Interviewer: The target is a bacterial GatB/YqeY domain-containing protein, possibly just one domain of it: MSLRDRLSEDLKSAMKSRDQLRMDVIRMIKAAVLNKEVELKQDLDDAGMSRIMTTLIKQRQEAAEQYEKGQRPDLASKERQEITIIQSYLPAPVATEDLARVVAAVITETGASSLKDMGPVMKTVLARLAGQSVDGKIVSDLVKAALNR

The starting design is a minibinder of 69 residues: GIREILRRAIEFAKRKAEETGDEEFELAYEILKEIEEAGEEPTPEEIAGLFNPDLDPETKAFVLEVRAN

Folding the sequences together gives this model.
């Protein structure tokens, strides 16, 4: 079942259960996908739709951080609930310990030794993890830490 | 009252479904009919929530009208 079909089925279910939060999130995803498809003049496949969802998650993470700074934890909580719903359409992220293992292996195999190697190491790590859900910030932090020993 | 708002929402959903062919309007119509037949009294927000205000200006105006009651 494609992500497009899952979104349509889940919207029907949310409407039947009157789950307003879930309806709002699914409609936001569908609108963002449509806007991109209009821009590109072609339909997105699952990979393209997943990229949209990752961007939407990042935006909500940033908004939640701003709401916490503004002493509005109620609004930050809503942003995080939306993130949870969007994440349900994406593969589970690679566990941090698995990321650390890949980073260590790449550093050993490439002989990387300093932060000037950051770019090539990042490129190799991300290529090895292609097709998996990874948080680029976590990967970059792990690489930076490993190279700064 | 809420029953008049519900009747208007049913008519709006049916018309928009016929005009657009959009399954969201068809489903909203079916759900609102079920609410009416069950004798339920939904809140204005529950009625408004079944419509996506971003679909077009008429739908946005209708959602705002329902929420104002």
């Amino acid at each position: 079942m494609s992500l497009r079909d899952r979104l349509s089925e889940d919207l029907k279910s949310a409407m039947k259960s009157r789950d307003q939060l879930r309806m709002d999130v699914i409609r936001m995803i569908k609108a963002a996908v449509l806007n991109k498809e209009v821009e590109l003049k072609q339909d997105l496949d699952d990979a393209g739709m997943s990229r949209i969802m990752t961007t939407l998650i990042k935006q909500r993470q940033e908004a939640a951080e701003q709401y916490e700074k503004g002493q509005r934890p109620d609004l930050a909580s809503k942003e995080r609930q939306e993130i949870t719903i969007i994440q349900s359409y994406l593969p589970a992220p690679v566990a941090t310990e698995d990321l650390a293992r890949v980073v260590a292996a790449v550093i050993t195999e490439t002989g990387a030794s300093s932060l000037k190697d950051m770019g090539p190491v990042m490129k190799t790590v991300l290529a090895r993890l292609a097709g998996q859900s990874v948080d680029g910030k976590i990967v970059s932090d792990l690489v930076k830490a490993a190279l700064n020993r | 009252g809420i029953r008049e708002i519900l009747r208007r929402a049913i008519e709006f959903a049916k018309r928009k479904a016929e005009e657009t062919g959009d399954e969201e309007f068809e489903l909203a119509y079916e759900i609102l009919k079920e609410i009416e037949e069950a004798g339920e009294e939904p809140t204005p927000e529950e009625i408004a929530g079944l419509f996506n205000p971003d679909l077009d200006p008429e739908t946005k105006a209708f959602v705002l009208e329902v929420r104002a009651n």

Where do they meet?

Designer: Every structure and effect on binding here comes from computational prediction, not measurement. The binder's second and third helices and nearby loops cover a mostly helical site, where the target's Leu11 and Met15 lie among positively charged side chains.

Binder Leu27, Ile31 and Leu50 surround target Met15, with Leu27 also touching target Lys12 and Ile31 touching target Lys16. Binder Glu23, Glu24 and Glu40 form salt bridges with target Lys12, Arg27 and Arg18, respectively. That Arg27 also hydrogen-bonds to the binder's backbone at Gly49 and Leu50.

Interviewer: Each trial modifies the parent, meaning the best design so far, and is compared with it. What happens with lysine in place of Glu24 and leucine in place of Glu46?

Designer: The pair is predicted to be very harmful, leaving no reliable binding pose. Glu24, on helix 2, rests against target Leu11 and pairs with target Arg27, which a lysine would probably repel. Glu46, on helix 3, only grazes target Arg18, though its mutation may share the blame.

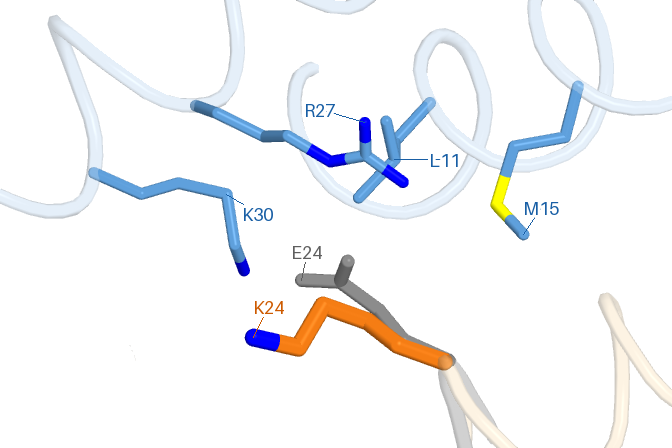
Lysine in place of Glu24, overlaid on the parent's pose near target Leu11 and Arg27, with the old side chain gray, the new one orange and target residues blue. Here and below, any dashes link polar atoms that lie close in one sampled model; a bond that most other predictions lack is treated as absent in the text.

Interviewer: What about glutamine in place of Glu46, with methionine in place of Leu50?

Designer: These helix 3 mutations are predicted to be harmless, but without a gain the parent stays. Glutamine brushes target Arg18 as glutamate does. Methionine, another flexible hydrophobic residue, preserves both the packing against target Met15 and the backbone hydrogen bond to target Arg27.

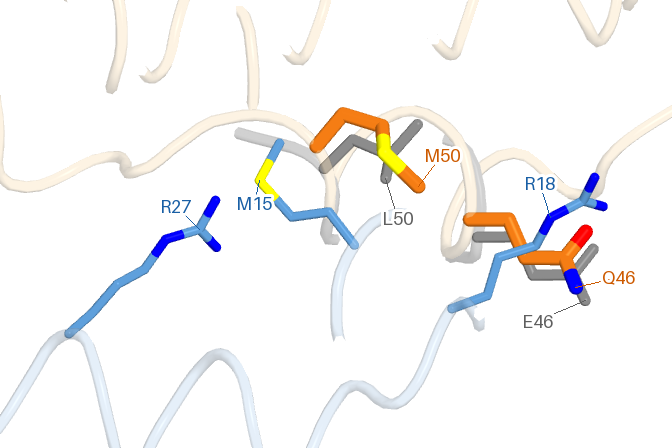
Methionine in place of Leu50 and glutamine in place of Glu46, with target Met15, Arg18 and Arg27.

Interviewer: And glutamine in place of Glu40, with phenylalanine in place of Glu45?

Designer: The predicted effect is neutral. At loop position 40, the salt bridge to target Arg18 becomes a hydrogen bond, which may be an adequate substitute. Position 45, on helix 3, hardly reaches target Gln20 with either side chain.

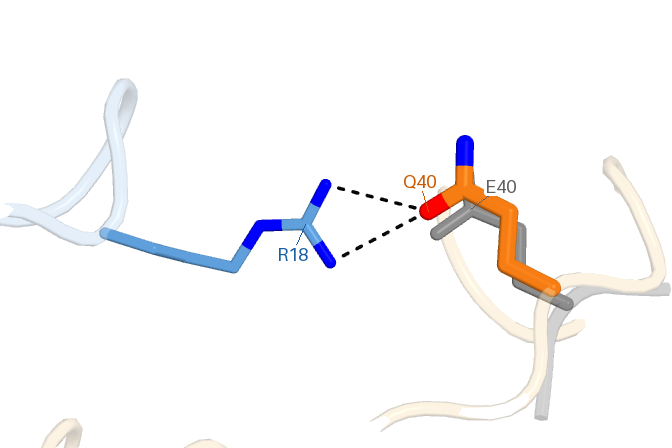
Glutamine in place of Glu40, with target Arg18.

Interviewer: How does the binder fare with alanine in place of Glu24 and tyrosine in place of Leu50?

Designer: That combination is predicted to be harmful. Alanine gives up the salt bridge to target Arg27 and most of the contact with target Leu11, and binder Asn52 stops leaning on that arginine. Tyrosine adds a hydrogen bond to the backbone of target Met15 and reaches target Met23, while binder Glu23 picks up target Ser8 and Lys30. The lost acid may outweigh these additions, or tyrosine may itself fit poorly.

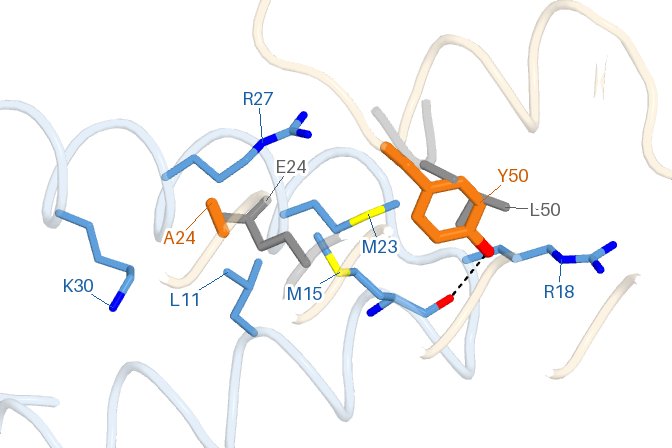
Tyrosine in place of Leu50 and alanine in place of Glu24, with target Leu11, Met15, Met23 and Arg27.

Interviewer: Suppose it has aspartate in place of Glu24 and valine in place of Leu27.

Designer: The prediction is harmful, with no dependable pose. Both helix 2 side chains get shorter. Aspartate retains the charge that suits target Arg27, while valine may fail to span target Lys12 and Met15 as leucine does. This trial cannot separate the two.

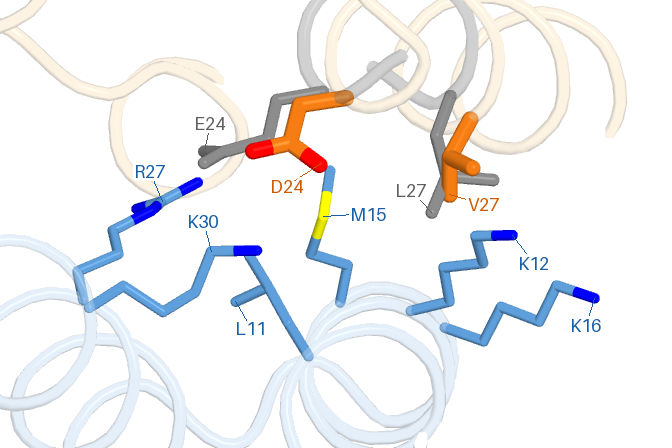
Aspartate in place of Glu24 and valine in place of Leu27, with target Leu11, Lys12, Met15 and Arg27.

Interviewer: What comes of threonine in place of Glu40 and leucine in place of Glu45?

Designer: They are predicted to be harmless, though no improvement. Neither new residue holds a lasting contact with the target, so the bridge from Glu40 to target Arg18 looks dispensable.

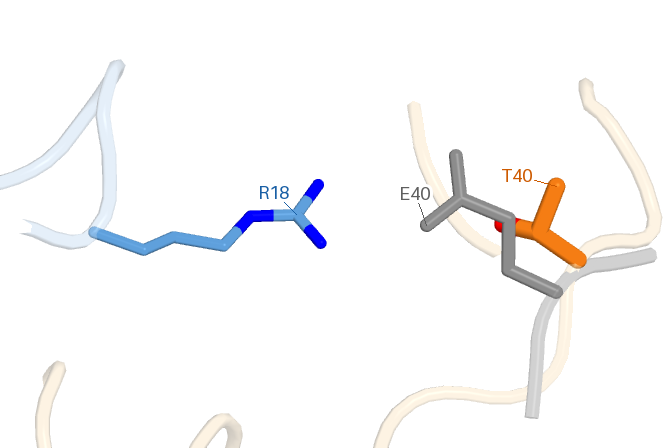
Threonine in place of Glu40, with target Arg18.

Interviewer: And tryptophan in place of Glu40, with tyrosine in place of Asn52?

Designer: Predicted binding is about unchanged by these loop mutations. Tryptophan loses target Arg18, while tyrosine lies against target Arg27 as asparagine does. The binder shifts, and its Glu23 gains target Ser8 and Lys30, but Glu24 leaves target Leu11 and both backbone bonds to target Arg27 disappear. The gains and losses may cancel.

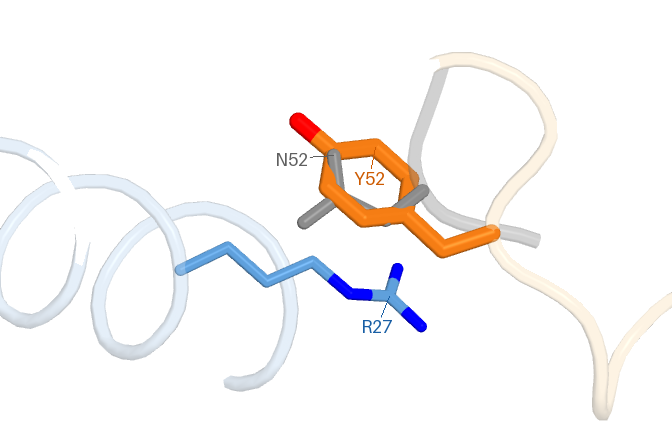
Tyrosine in place of Asn52, with target Arg27.

Interviewer: What about lysine in place of Glu24 alongside phenylalanine in place of Ile35?

Designer: Together they are predicted to be severely harmful, and no trustworthy pose emerges. Ile35, on helix 2, normally rests on target Arg18, where a ring might be awkward. Still, both trials with Lys24 fare very badly, which points toward a positive charge facing target Arg27 as the problem.

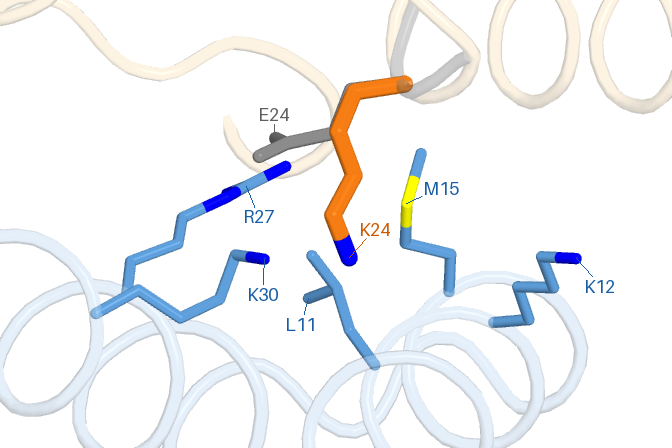
Lysine in place of Glu24, overlaid on the parent's pose near target Leu11, Arg27 and Lys30.

Interviewer: How about aspartate in place of Glu24 and aspartate in place of Leu55?

Designer: This is predicted to be very harmful, with the pose again uncertain. Leu55 sits in a loop and has no stable target contact, so contacts don't explain its part. Losing a hydrophobic residue might disturb the binder's own fold, but the shorter acid at 24 could also contribute.

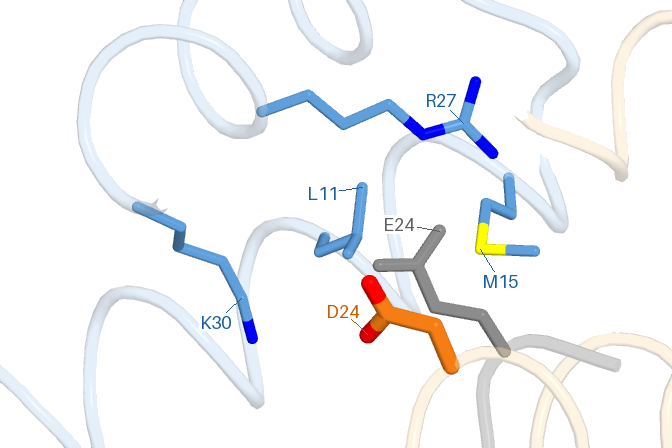
Aspartate in place of Glu24, with target Leu11, Met15, Arg27 and Lys30.

Interviewer: And leucine in place of Ala28, with tyrosine in place of Phe51?

Designer: They come out neutral in the prediction, so the starting design remains the parent. On helix 2, leucine presses against target Met15, which alanine only skims. Loop residue 51 goes from brushing target Arg27 to a backbone hydrogen bond with it. Binder Gly49 and Leu50 also gain target Gln20 and Met23, respectively, so extra contacts alone don't guarantee improvement.

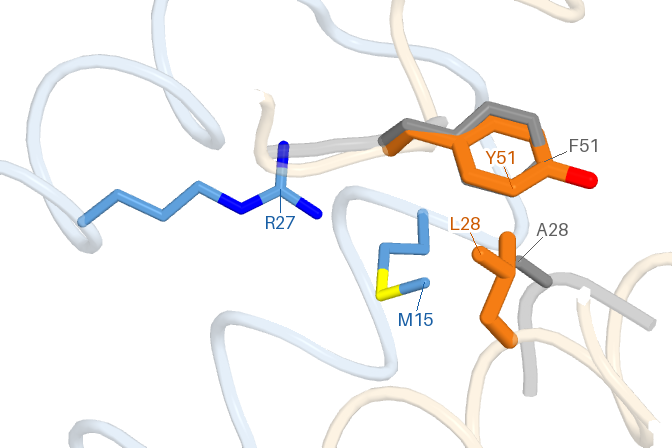
Leucine in place of Ala28 and tyrosine in place of Phe51, with target Met15 and Arg27.

Interviewer: What happens with serine in place of Gly1 and valine in place of Ala28?

Designer: The pair is predicted to be helpful and gives a new parent. Valine firms up alanine's faint contact with target Met15, the Gly49 backbone bonds to target Gln20, and Leu50 reaches target Met23. Residue 1 has no persistent target contact either way, so valine is the likelier contributor, though it isn't isolated. Leucine makes similar contacts without a gain, a difference the contacts leave unexplained.

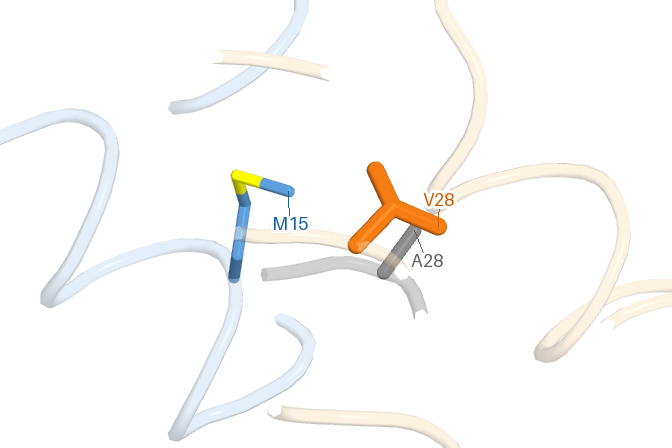
Valine in place of Ala28, with target Met15.

Interviewer: On that parent, what does glutamine in place of Ile35 do?

Designer: It is predicted to be harmless, and isn't carried forward. In this parent isoleucine only grazes target Arg18, as does glutamine. Helix 2 gains contacts with target Ser8, Leu11 and Lys30, perhaps offsetting the loss of binder Glu40's salt bridge and Gly49's backbone bonds.

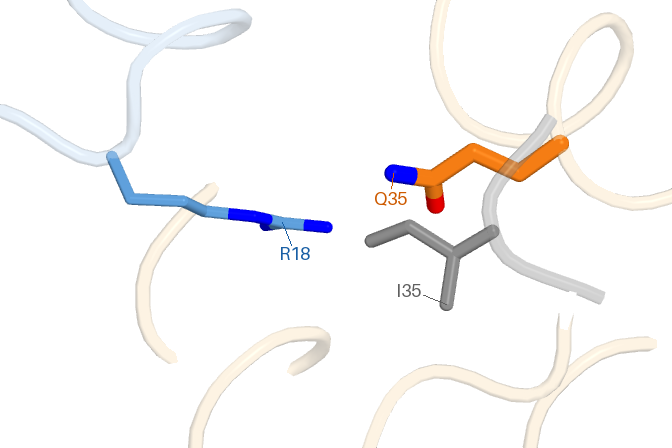
Glutamine in place of Ile35, with target Arg18.

Interviewer: And aspartate in place of Glu46?

Designer: Little change is predicted, and the parent stays. By now Glu46 lies against target Arg18 and forms a salt bridge with it, and the shorter acid does both. Elsewhere, binder Glu30 gains a bridge to target Lys12, while some contacts with target Met15, Met23 and Arg27 drop away.

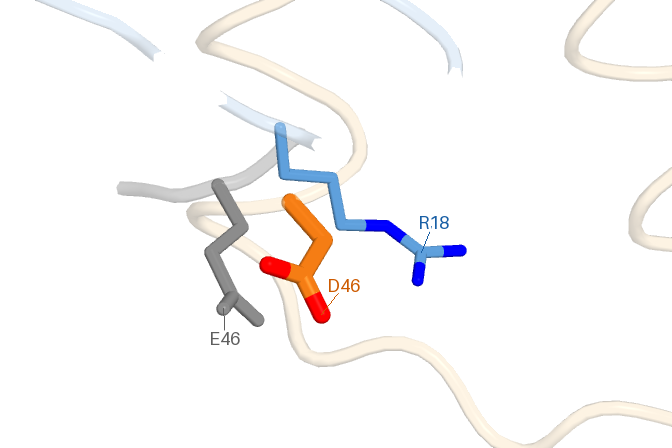
Aspartate in place of Glu46, with target Arg18.

Interviewer: What about alanine in place of Leu27 and tryptophan in place of Val28?

Designer: That is predicted to be highly harmful, and the binder has no convincing placement. Both original residues cover target Met15, and Leu27 also meets target Lys12. Alanine probably leaves a gap, while tryptophan may be too large for valine's space. Either could spoil the fit.

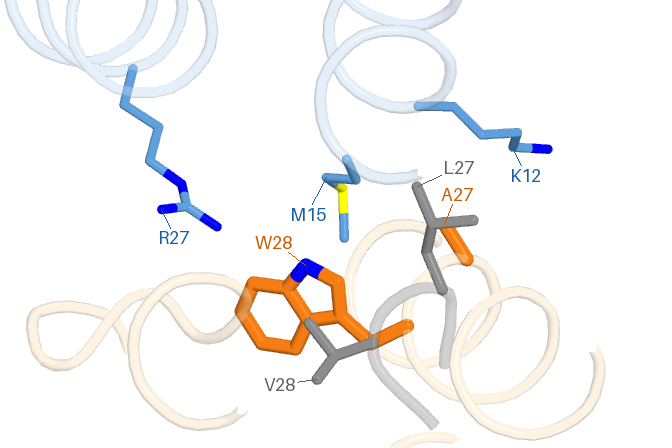
Alanine in place of Leu27 and tryptophan in place of Val28, with target Lys12, Met15 and Arg27.

Interviewer: Suppose there is tryptophan in place of Leu50 and tyrosine in place of Phe51.

Designer: The predicted effect is harmful. Tryptophan keeps leucine's contacts, adds target Arg18 and hydrogen-bonds to the backbone of target Met15, while Tyr51 gains a backbone bond to target Arg27. However, binder Val28 loses its hold on Met15. Tyr51 also appears in a neutral trial, whereas both trials with a ring at 50 fare worse, so crowding there is a reasonable suspicion.

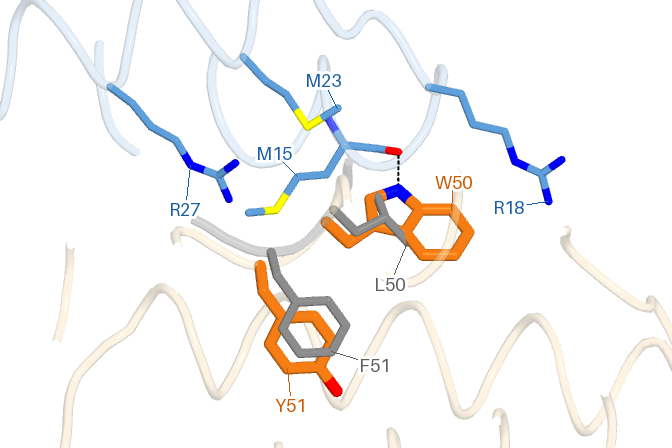
Tryptophan in place of Leu50 and tyrosine in place of Phe51, with target Met15, Arg18, Met23 and Arg27.

Interviewer: How about valine in place of Ile5 and phenylalanine in place of Leu27?

Designer: These are predicted to be helpful, and both enter the parent. Phenylalanine keeps target Lys12 and Met15 and extends to target Ser8, its broad face plausibly covering more of the helix. Binder Glu23 gains a hydrogen bond to that serine and a bridge to target Lys30, and binder Glu30 pairs with target Lys12. Position 5, on helix 1, makes no sustained target contact before or after.

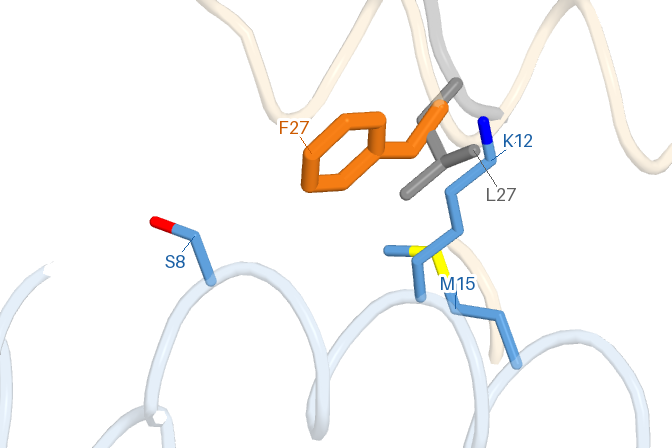
Phenylalanine in place of Leu27, with target Ser8, Lys12 and Met15.

Interviewer: And aspartate in place of Glu23, with arginine in place of Phe51?

Designer: A strongly harmful effect is predicted. On helix 2, aspartate still bonds to target Ser8 but loses target Lys30, presumably for lack of reach. Arg51, like phenylalanine, scarcely touches target Arg27, yet it brings a like charge nearby. Binder Gly49 also loses its backbone bonds to target Gln20 and Arg27. Either mutation could be responsible.

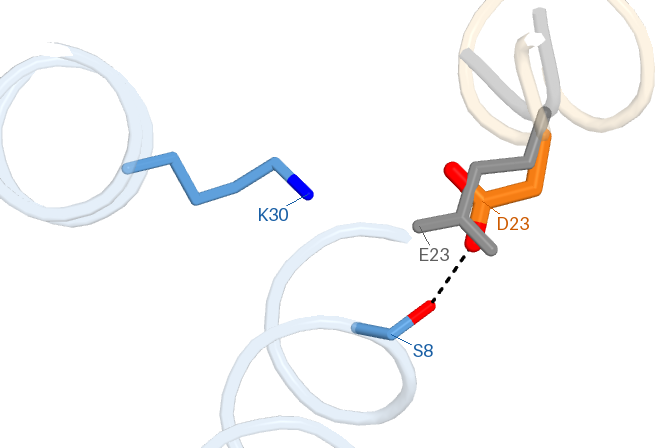
Aspartate in place of Glu23, with target Ser8 and Lys30.

Interviewer: What comes of leucine in place of Phe27 and tryptophan in place of Glu34?

Designer: They are predicted to be harmful. Tryptophan, on helix 2, settles against target Lys16, which glutamate hardly reaches. But leucine loses target Ser8, and binder Glu23, Glu24 and Val28 lose contacts with target Ser8, Leu11 and Met15, respectively. That supports a role for the ring at 27, without clearing tryptophan.

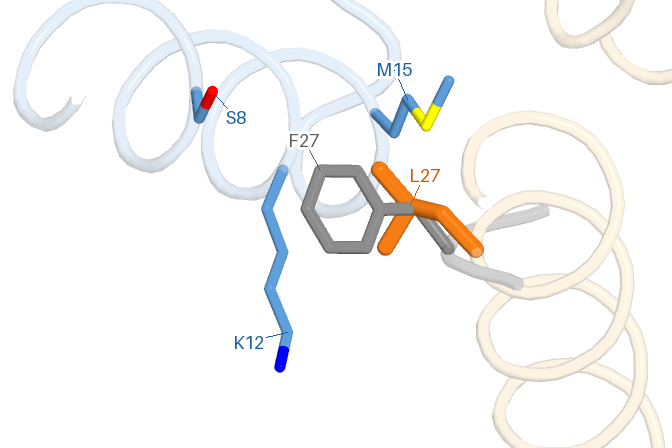
Leucine in place of Phe27, with target Ser8, Lys12 and Met15.

Interviewer: What does aspartate in place of Glu24 do on its own?

Designer: It is predicted to be helpful, and it is kept. Aspartate maintains the salt bridge to target Arg27 but releases target Leu11, which binder Phe27 now covers. The gain comes despite Glu46 no longer packing against target Arg18 and Gly49 losing its bond to target Arg27.

The two harmful trials with this mutation lack Phe27 and each carry a second mutation. Those partners may be at fault, or the shorter acid may pay off only when a ring can take over at Leu11.

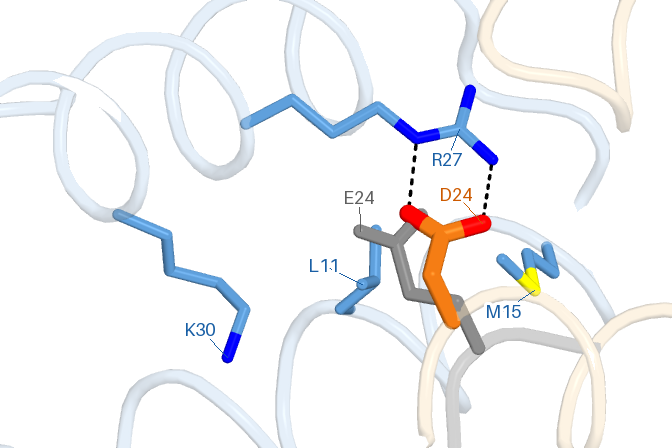
Aspartate in place of Glu24, with target Leu11, Met15, Arg27 and Lys30.

Interviewer: Which design comes out best overall?

Designer: The one carrying Ser1, Val5, Asp24, Phe27 and Val28. Its predicted binding is far better than the starting design's, and its interface is modelled with confidence: SIREVLRRAIEFAKRKAEETGDEDFEFVYEILKEIEEAGEEPTPEEIAGLFNPDLDPETKAFVLEVRAN

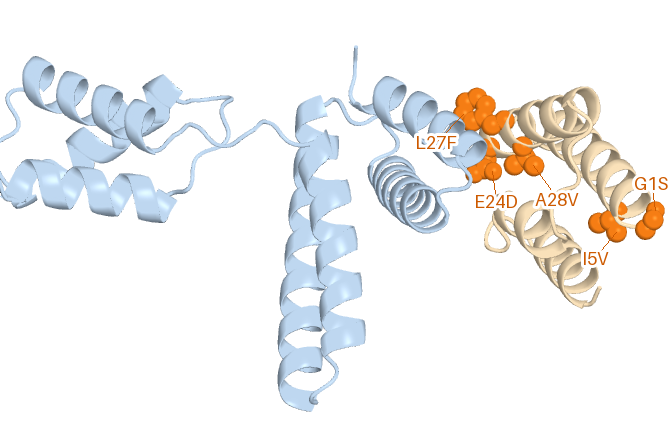
The whole final complex, with the target pale blue, the binder pale orange and side chains that differ from the start as orange spheres.

Interviewer: So what does this target want from a binder?

Designer: The predictions favor a fitted hydrophobic cluster around target Met15. That means phenylalanine at binder position 27, spreading across target Ser8, Leu11 and Lys12 too, a compact valine at 28, and leucine or methionine at 50. Ile31 completes the cluster, though no trial varies it.

They also favor acids facing the surrounding positive charges: glutamate at 23 for target Ser8 and Lys30, and an acid at 24 for target Arg27, preferably aspartate once Phe27 is present. Binder Glu30 pairs with target Lys12, and Glu40 and Glu46 with target Arg18, although those last two tolerate replacement.

The warnings come from paired mutations, so they are less certain. The predictions disfavor removing or reversing the charge at binder position 24, shortening 23 or 27, large rings at 28 or 50, arginine at 51 and aspartate at 55.